Reading an antibody interface on a DUF721 domain, one variant at a time

The target today was a DUF721 domain-containing protein from Saprospiraceae, a bacterial family; the sequence shown may be only one domain of it. DUF marks a domain of unknown function.

Target sequence: MKRNNDQPISEVLKAFSEQTAFKDKLAMKKIETVWLQLYSSLVKDHTTKIYVKQNKVSIYINSSVLKKELLLNKNKILDQMNANLKEFVIEELEFR

The binder was an antibody Fv, a heavy and a light variable domain. I will call its chains H: and L:, number each sequentially from its first residue, and write "target" before the other side's residues.

Starting design: VH: EVQLVESGGGLVQPGGSLRLSCAASGFTLSDYRMDWVRQAPGKGLEWVADVLDMLSDTIYNQRFKGRFTLSVDRSKNTLYLQMNSLRAEDTAVYYCARPGDGRPFIEYWGQGTLVTVSS VL: DIQMTQSPSSLSASVGDRVTITCKASQDIDDSLAWYQQKPGKAPKLLIYSADSLNTGVPSRFSGSGSGTDFTLTISSLQPEDFATYYCQQYLSRPWTFGQGTKVEIK

Folding the sequences together gives this model.
């Protein structure tokens, strides 16, 4: 990775946007890993997508029964996931 | 304060059944992932199954091919392992175990209960 | 399934020796590795988690290192209470799997 301190403003904004997208992608991979470590195959089989933007995490669940149970336990799940994330903090967790 | 006490082990003939119990204290069992891990005499550790009871979510090691079933009695704060069609290779100490708060790796172990499958 | 291979299977060492135990995963597990100590007739005890993080109450002579597929447990100065069997365990994905164990004996 190269730092370019003398770049034009447009190149700095582009580099920042790419760094932010890369950080979101790395966070998504780690979040997915933690999600699957903490929860069993039933939860895995119903998780269709995990979306991360900044500090907001959206987990897509294709079972309405499971989604209701996850919603009832959302704050505990948030705390448990954050306890296993070193360089990222989930500020908002939702189940869609 | 976290304590796990296994019981129900003993001698059983091949093809027989046995139910192990794990009485938990110091925490609400249904709020945590609970594991069974076994160790054949003089051998290493083998993960058997786990359950997160609050989500009714159970996974088994495929090596046991549906012979073992987990269940939870919330009123007794107790985890059970029902073992059916037992074989000589199932002879082991069976540990009940729990991860630390919010962790995927085991931190708390019971002292184990011995299951001996022999004629 | 992810296979965990420990080496050596056993070793003999003297009090004060530096002991090194290795663990190799059959695929990349990042840092999702724990080390356990087990004394005869006792349940395993957690020593290290996340490959290099020391569990509460574990003496500082224990340390872990590695990521990916190759991991090491080190005891910097072996004490009489450290003779035991040591196991690594991966927790990246189920089924959870353990190494076969390394028995550390006092010379």

The site combined helical surface, including target Leu36 to Leu38, Glu69 to Ile77 and Asp79 to Asn84, with a loop at target Tyr39 and Ser40. It offered an aromatic ring, greasy patches, polar groups and lysines. In the starting design, CDR-H2 lay over target Tyr39, Ser40 and Asn73, CDR-H3 reached target Gln37 and Asn84, and the light chain met target Gln37 and the lysines at 30 and 86. Both the structures and the outcomes were computed, as predictions resting on a model's interface score, and nothing was measured.

The first variant carried two substitutions in CDR-H2: tryptophan in place of H:Met54 and glutamate in place of H:Thr58. It was superior by the score and became the reference. H:Met54 had packed on target Asn73 alone; H:Trp54 spread over target Tyr39, Glu69, Asn73, Lys76 and Ile77. H:Thr58 had only grazed the target, and H:Glu58 made no steady contact. H:Arg33 lost its hydrogen bond to the backbone of target Leu38. The broad aromatic surface may have helped, but the paired edits left the credit unassigned.

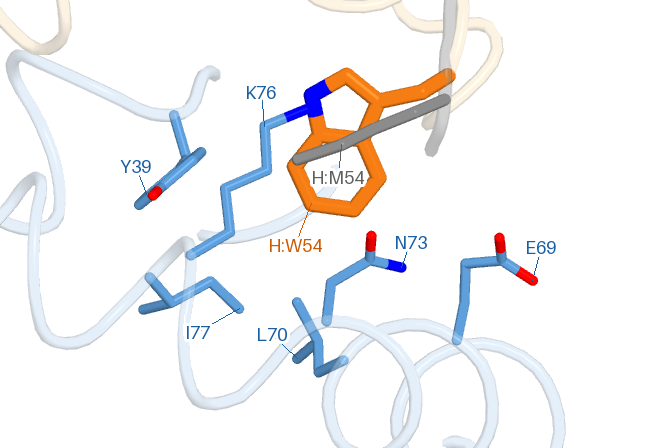
Tryptophan in place of H:Met54, old side chain gray and new one orange, with target Tyr39, Glu69, Leu70, Asn73, Lys76 and Ile77 in blue. These views use one predicted model apiece and draw its polar contacts as dashes; the discussion ignores those that don't recur across predictions.

Next came serine in place of H:Asp57, also in CDR-H2. The predicted effect was neutral, and the reference stood. H:Asp57 had hydrogen-bonded to both the side chain and the backbone of target Ser40, and packed on target Ser40 and Leu42. H:Ser57 kept only the side-chain partner. Serine is smaller but still polar, which may be why the loss of contacts cost so little.

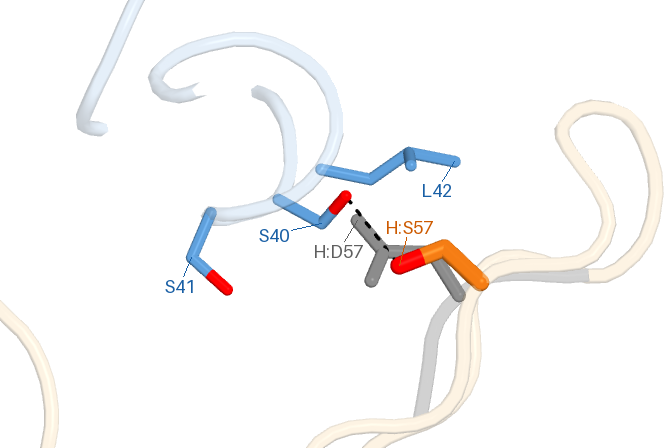
Serine in place of H:Asp57, near target Ser40, Ser41 and Leu42.

The third variant put glutamine in place of H:Ile59, at the far end of CDR-H2. By the score it matched the reference, which was kept. H:Ile59 had packed on target Ser40 and Ser41; H:Gln59 still packed on target Ser40 and made a hydrogen bond to target Ser41. Next to two serines, a polar side chain plausibly served about as well as a greasy one.

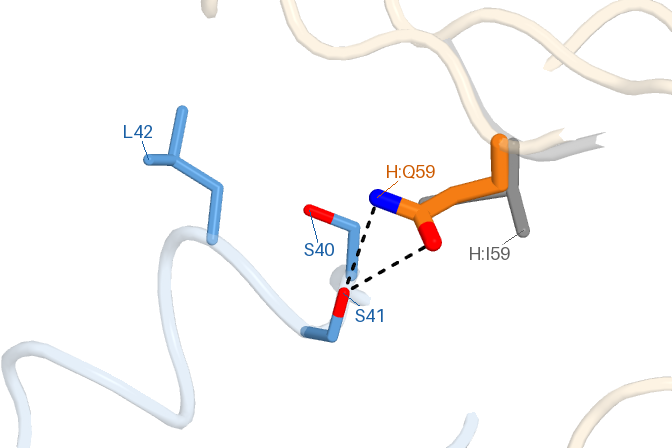
Glutamine in place of H:Ile59, near target Ser40, Ser41 and Leu42.

On the light chain, glutamate replaced L:Asp31 in CDR-L1. Again there was no real difference, and the reference did not change. Both side chains formed a salt bridge with target Lys86. The negative charge was preserved, and that probably mattered more than the slightly longer side chain.

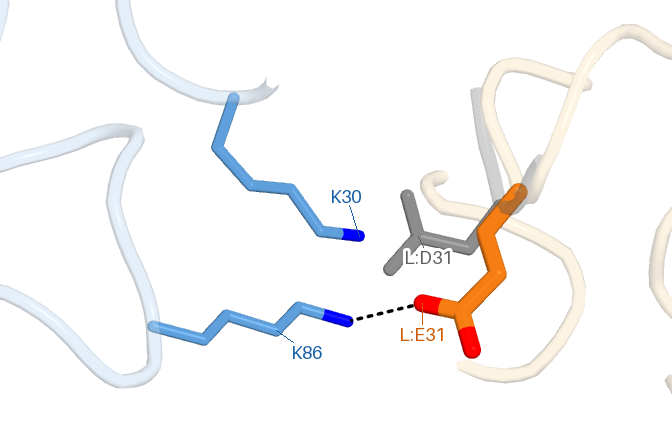
Glutamate in place of L:Asp31, near target Lys30 and Lys86.

Tyrosine in place of H:Pro104, in CDR-H3, was inferior by the score, so the reference stayed. This happened despite local gains: the proline had packed on target Gln37 and Leu38, while the tyrosine touched both, added target Asn84 and hydrogen-bonded to target Gln37. Elsewhere, H:Trp54 lost its packing on target Tyr39, and H:Asp57 lost both hydrogen bonds to target Ser40. The bulkier side chain may have gained its own contacts at its neighbors' expense.

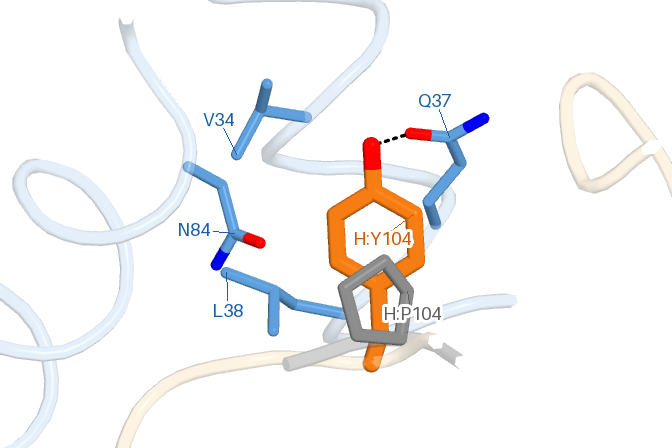
Tyrosine in place of H:Pro104, near target Val34, Gln37, Leu38 and Asn84.

Serine then took the place of L:Tyr91 in CDR-L3, and the predicted effect was negative. The reference was retained. The hydrogen bond from residue 91 to target Gln37 survived, as it came from the binder's backbone and not from the side chain. H:Arg33 regained its bond to the backbone of target Leu38, but H:Trp54 no longer packed on target Tyr39. The loss of a large aromatic side chain may have mattered, though the contacts do not show how.

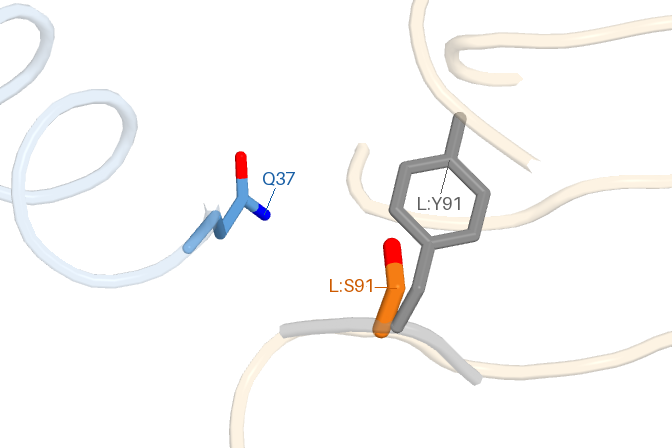
Serine in place of L:Tyr91, near target Gln37.

A double variant followed, with glutamate in place of H:Leu52 in CDR-H2 and glutamine in place of H:Gly102 in CDR-H3. It scored level with the reference, which remained in place. H:Leu52 had packed on target Tyr39, whereas H:Glu52 made only slight contact with target Leu38. H:Gln102 gained packing on target Gln80 and Ala83 and kept the backbone hydrogen bond to target Asn84. H:Asp57 lost its bond to the backbone of target Ser40. A loss at one position may have offset a gain at the other, but the pair cannot be separated.

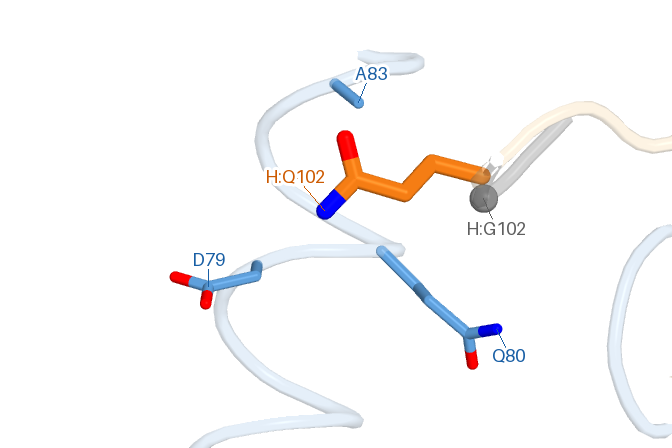
Glutamine in place of H:Gly102, near target Asp79, Gln80 and Ala83.

Back at H:Asp57, glutamate was tried. The score barely moved, and the reference was unchanged. H:Glu57 kept the hydrogen bond to target Ser40 and the packing on target Ser40 and Leu42, while its backbone partners moved from target Ser40 to target Ser41 and Leu42. Like aspartate, glutamate is acidic, and the extra length seems to have been tolerated.

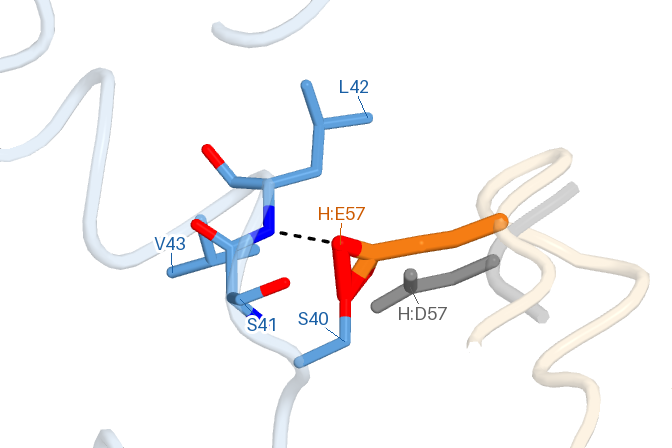
Glutamate in place of H:Asp57, near target Ser40, Ser41, Leu42 and Val43.

Leucine in place of H:Trp54 was far inferior by the score, and the reference held. The tryptophan had packed on target Tyr39, Glu69, Asn73, Lys76 and Ile77. With leucine, the model did not settle on a trustworthy placement, so no new contacts can be read. The likely reason is the loss of a large aromatic surface, since leucine is greasy but much smaller.

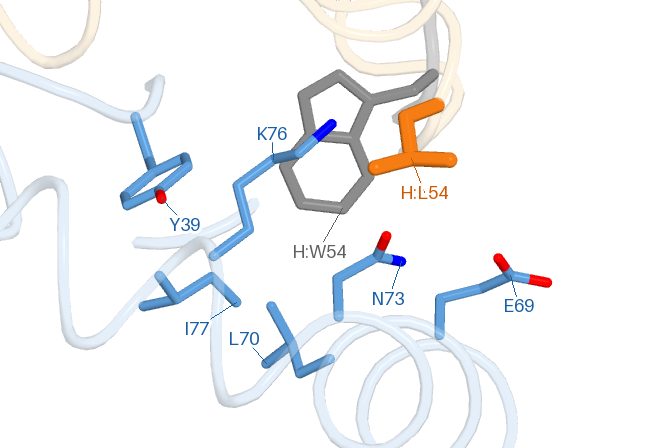
Leucine in place of H:Trp54, near target Tyr39, Glu69, Leu70, Asn73, Lys76 and Ile77.

Leucine was next placed at H:Gly102, in CDR-H3. This variant was superior and became the new reference. The glycine had offered only its backbone hydrogen bond to target Asn84. H:Leu102 kept that bond and packed on target Asp79, Gln80 and Ala83, while neighboring H:Arg103 gained hydrogen bonds to target Asn84 and the backbone of target Ala83. A greasy side chain where there had been none probably helped to cover this helical surface.

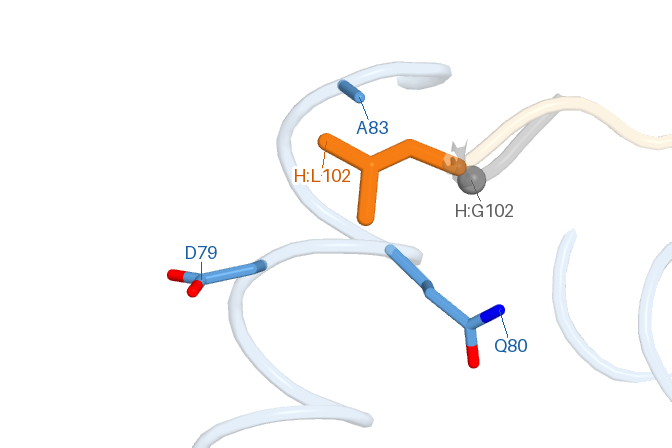
Leucine in place of H:Gly102, near target Asp79, Gln80 and Ala83.

Two substitutions then came together: isoleucine in place of H:Arg33 in CDR-H1, and serine in place of H:Leu52. The predicted effect was negative, and the reference was not replaced. H:Arg33 had made only a marginal contact with target Gln37, and H:Ile33 brushed target Gln37, Leu38 and Tyr39. H:Leu52 had packed on target Tyr39; H:Ser52 merely grazed target Ser40. L:Asp31 gained a salt bridge with target Lys30. The lost packing on target Tyr39 is a plausible cause, but the pairing leaves it unproven.

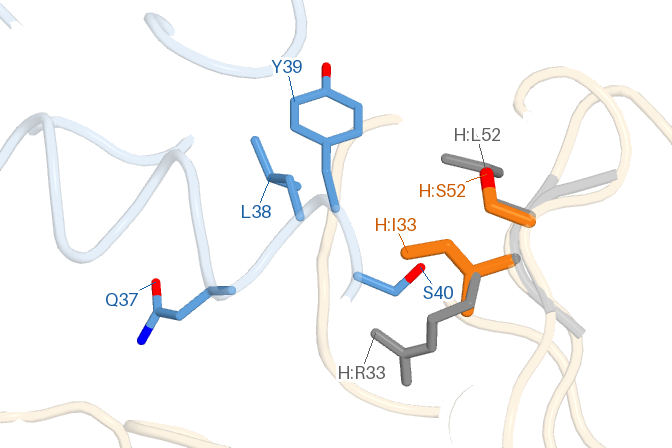
Isoleucine in place of H:Arg33 and serine in place of H:Leu52, near target Gln37, Leu38, Tyr39 and Ser40.

Phenylalanine in place of H:Trp54 came next, and it was far inferior, leaving the reference as it was. In this reference the tryptophan packed on target Asn73 and Ile77; the phenylalanine reached only target Asn73. H:Asp57 lost its bond to the backbone of target Ser40, and H:Arg103 its bond to target Asn84. Phenylalanine is aromatic but smaller, so aromaticity alone was apparently not enough.

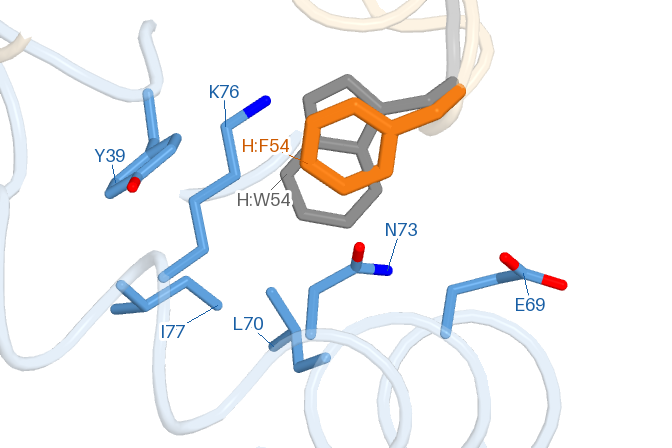
Phenylalanine in place of H:Trp54, near target Tyr39, Glu69, Leu70, Asn73, Lys76 and Ile77.

For tryptophan in place of H:Leu52, the predicted effect was strongly negative, and the reference persisted. Yet the contacts looked no poorer: H:Trp52 still packed on target Tyr39 and added a hydrogen bond to the backbone of target Leu38. Its size may have been the problem, but the contacts themselves do not explain the drop.

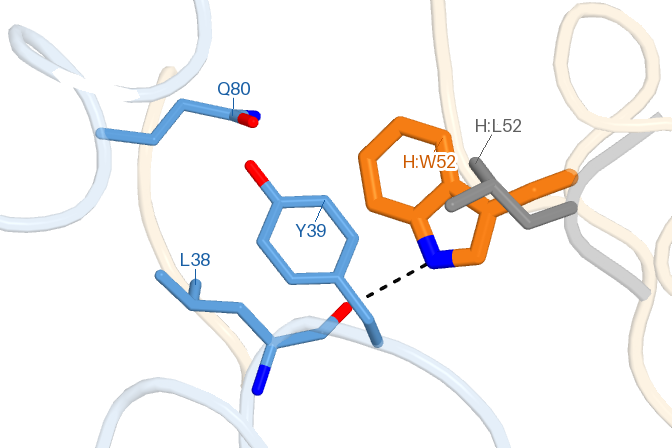
Tryptophan in place of H:Leu52, near target Leu38, Tyr39 and Gln80.

In CDR-L3, isoleucine replaced L:Ser93. The result was indistinguishable from the reference, which carried on. Neither side chain made steady contact with the target, and that probably accounts for the indifference.

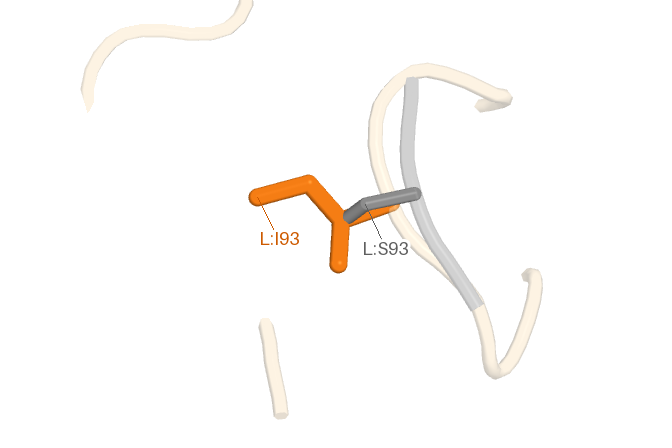
Isoleucine in place of L:Ser93, with no target residue close enough to be drawn.

Isoleucine in place of H:Leu52 was superior by the score and became the reference. Both side chains packed on target Tyr39, and L:Asp31 gained a salt bridge with target Lys30. Isoleucine has the same size and greasy character as leucine, so the contacts at position 52 do not account for the improvement.

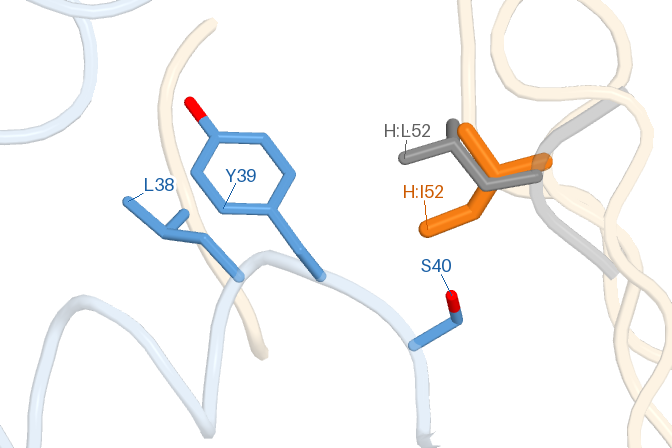
Isoleucine in place of H:Leu52, near target Leu38, Tyr39 and Ser40.

With isoleucine in place of H:Asp57, the variant was inferior, and the reference stayed put. The aspartate had hydrogen-bonded to target Ser40 and the backbone of target Leu42, and packed on both residues. The isoleucine packed only on target Leu42. H:Arg103 lost its bonds to target Asn84 and the backbone of target Ala83, and H:Pro104 its packing on target Leu38, while L:Arg94 gained a bond to the backbone of target Gln37. A greasy side chain cannot replace the aspartate's hydrogen bonds, which likely contributed.

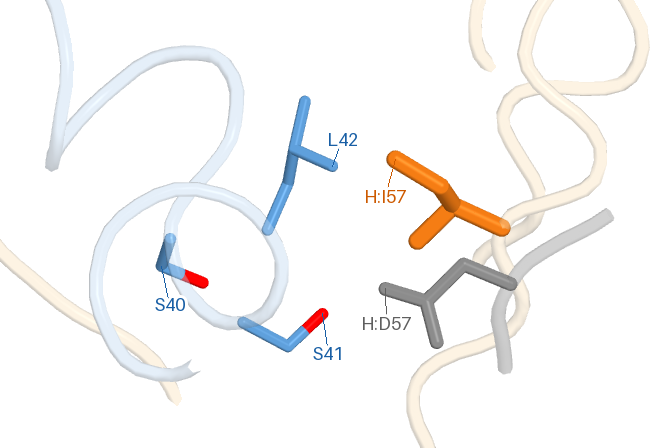
Isoleucine in place of H:Asp57, near target Ser40, Ser41 and Leu42.

The last variant joined that same isoleucine at H:Asp57 to glutamate in place of L:Asp31. It too was inferior, so the reference was carried through. H:Ile57 now packed on target Val43, without the aspartate's hydrogen bonds. L:Asp31 had bridged target Lys30 and Lys86; L:Glu31 held only target Lys86. H:Arg103 lost its bond to target Asn84, and H:Pro104 its packing on target Leu38. The missing polar group at position 57 is again a likely factor, though two edits were in play.

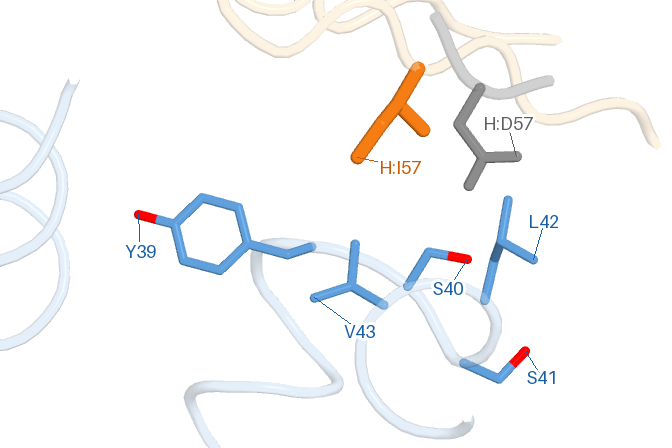
Isoleucine in place of H:Asp57, in the variant that also had glutamate at L:31, near target Tyr39, Ser40, Ser41, Leu42 and Val43.

The overall best was therefore the variant with isoleucine at H:52, carrying tryptophan at H:54, glutamate at H:58 and leucine at H:102. It was far superior to the starting design by the score, with moderate confidence in its predicted interface.

Final design: VH: EVQLVESGGGLVQPGGSLRLSCAASGFTLSDYRMDWVRQAPGKGLEWVADVIDWLSDEIYNQRFKGRFTLSVDRSKNTLYLQMNSLRAEDTAVYYCARPGDLRPFIEYWGQGTLVTVSS VL: DIQMTQSPSSLSASVGDRVTITCKASQDIDDSLAWYQQKPGKAPKLLIYSADSLNTGVPSRFSGSGSGTDFTLTISSLQPEDFATYYCQQYLSRPWTFGQGTKVEIK

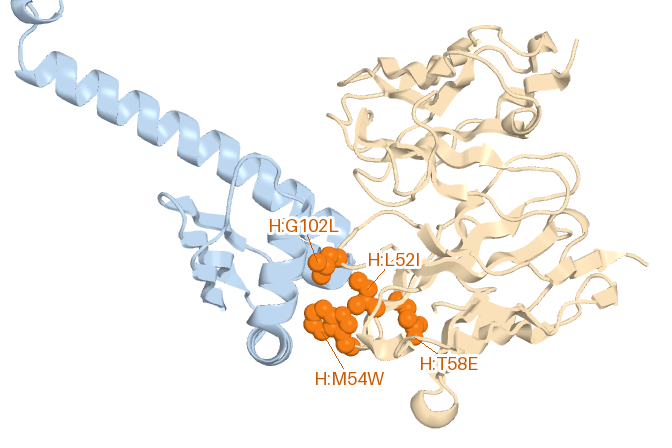
The whole final complex, target pale blue and binder pale orange, with the side chains that differ from the start as orange spheres.

What, then, did this target want from a binder? The predictions favored tryptophan at H:54, over target Tyr39, Asn73 and Ile77; leucine and phenylalanine there were both far inferior. At H:52, facing target Tyr39, they favored a mid-sized greasy side chain, isoleucine over leucine, and warned against tryptophan. Serine and glutamate there were tested only alongside other edits. At H:102, leucine suited the surface of target Asp79, Gln80 and Ala83.

At H:57, beside target Ser40 and Leu42, a polar side chain was preferred: aspartate, glutamate and serine scored alike, while isoleucine was inferior both times. Proline at H:104 and tyrosine at L:91 were better left alone, judging by the one replacement tried at each. An acidic residue at L:31 suited target Lys30 and Lys86, and aspartate and glutamate alone were equivalent. H:59 and L:93 tolerated the single change each received. The separate effects of H:Glu58 and H:Arg33 remained open, because neither position was changed on its own.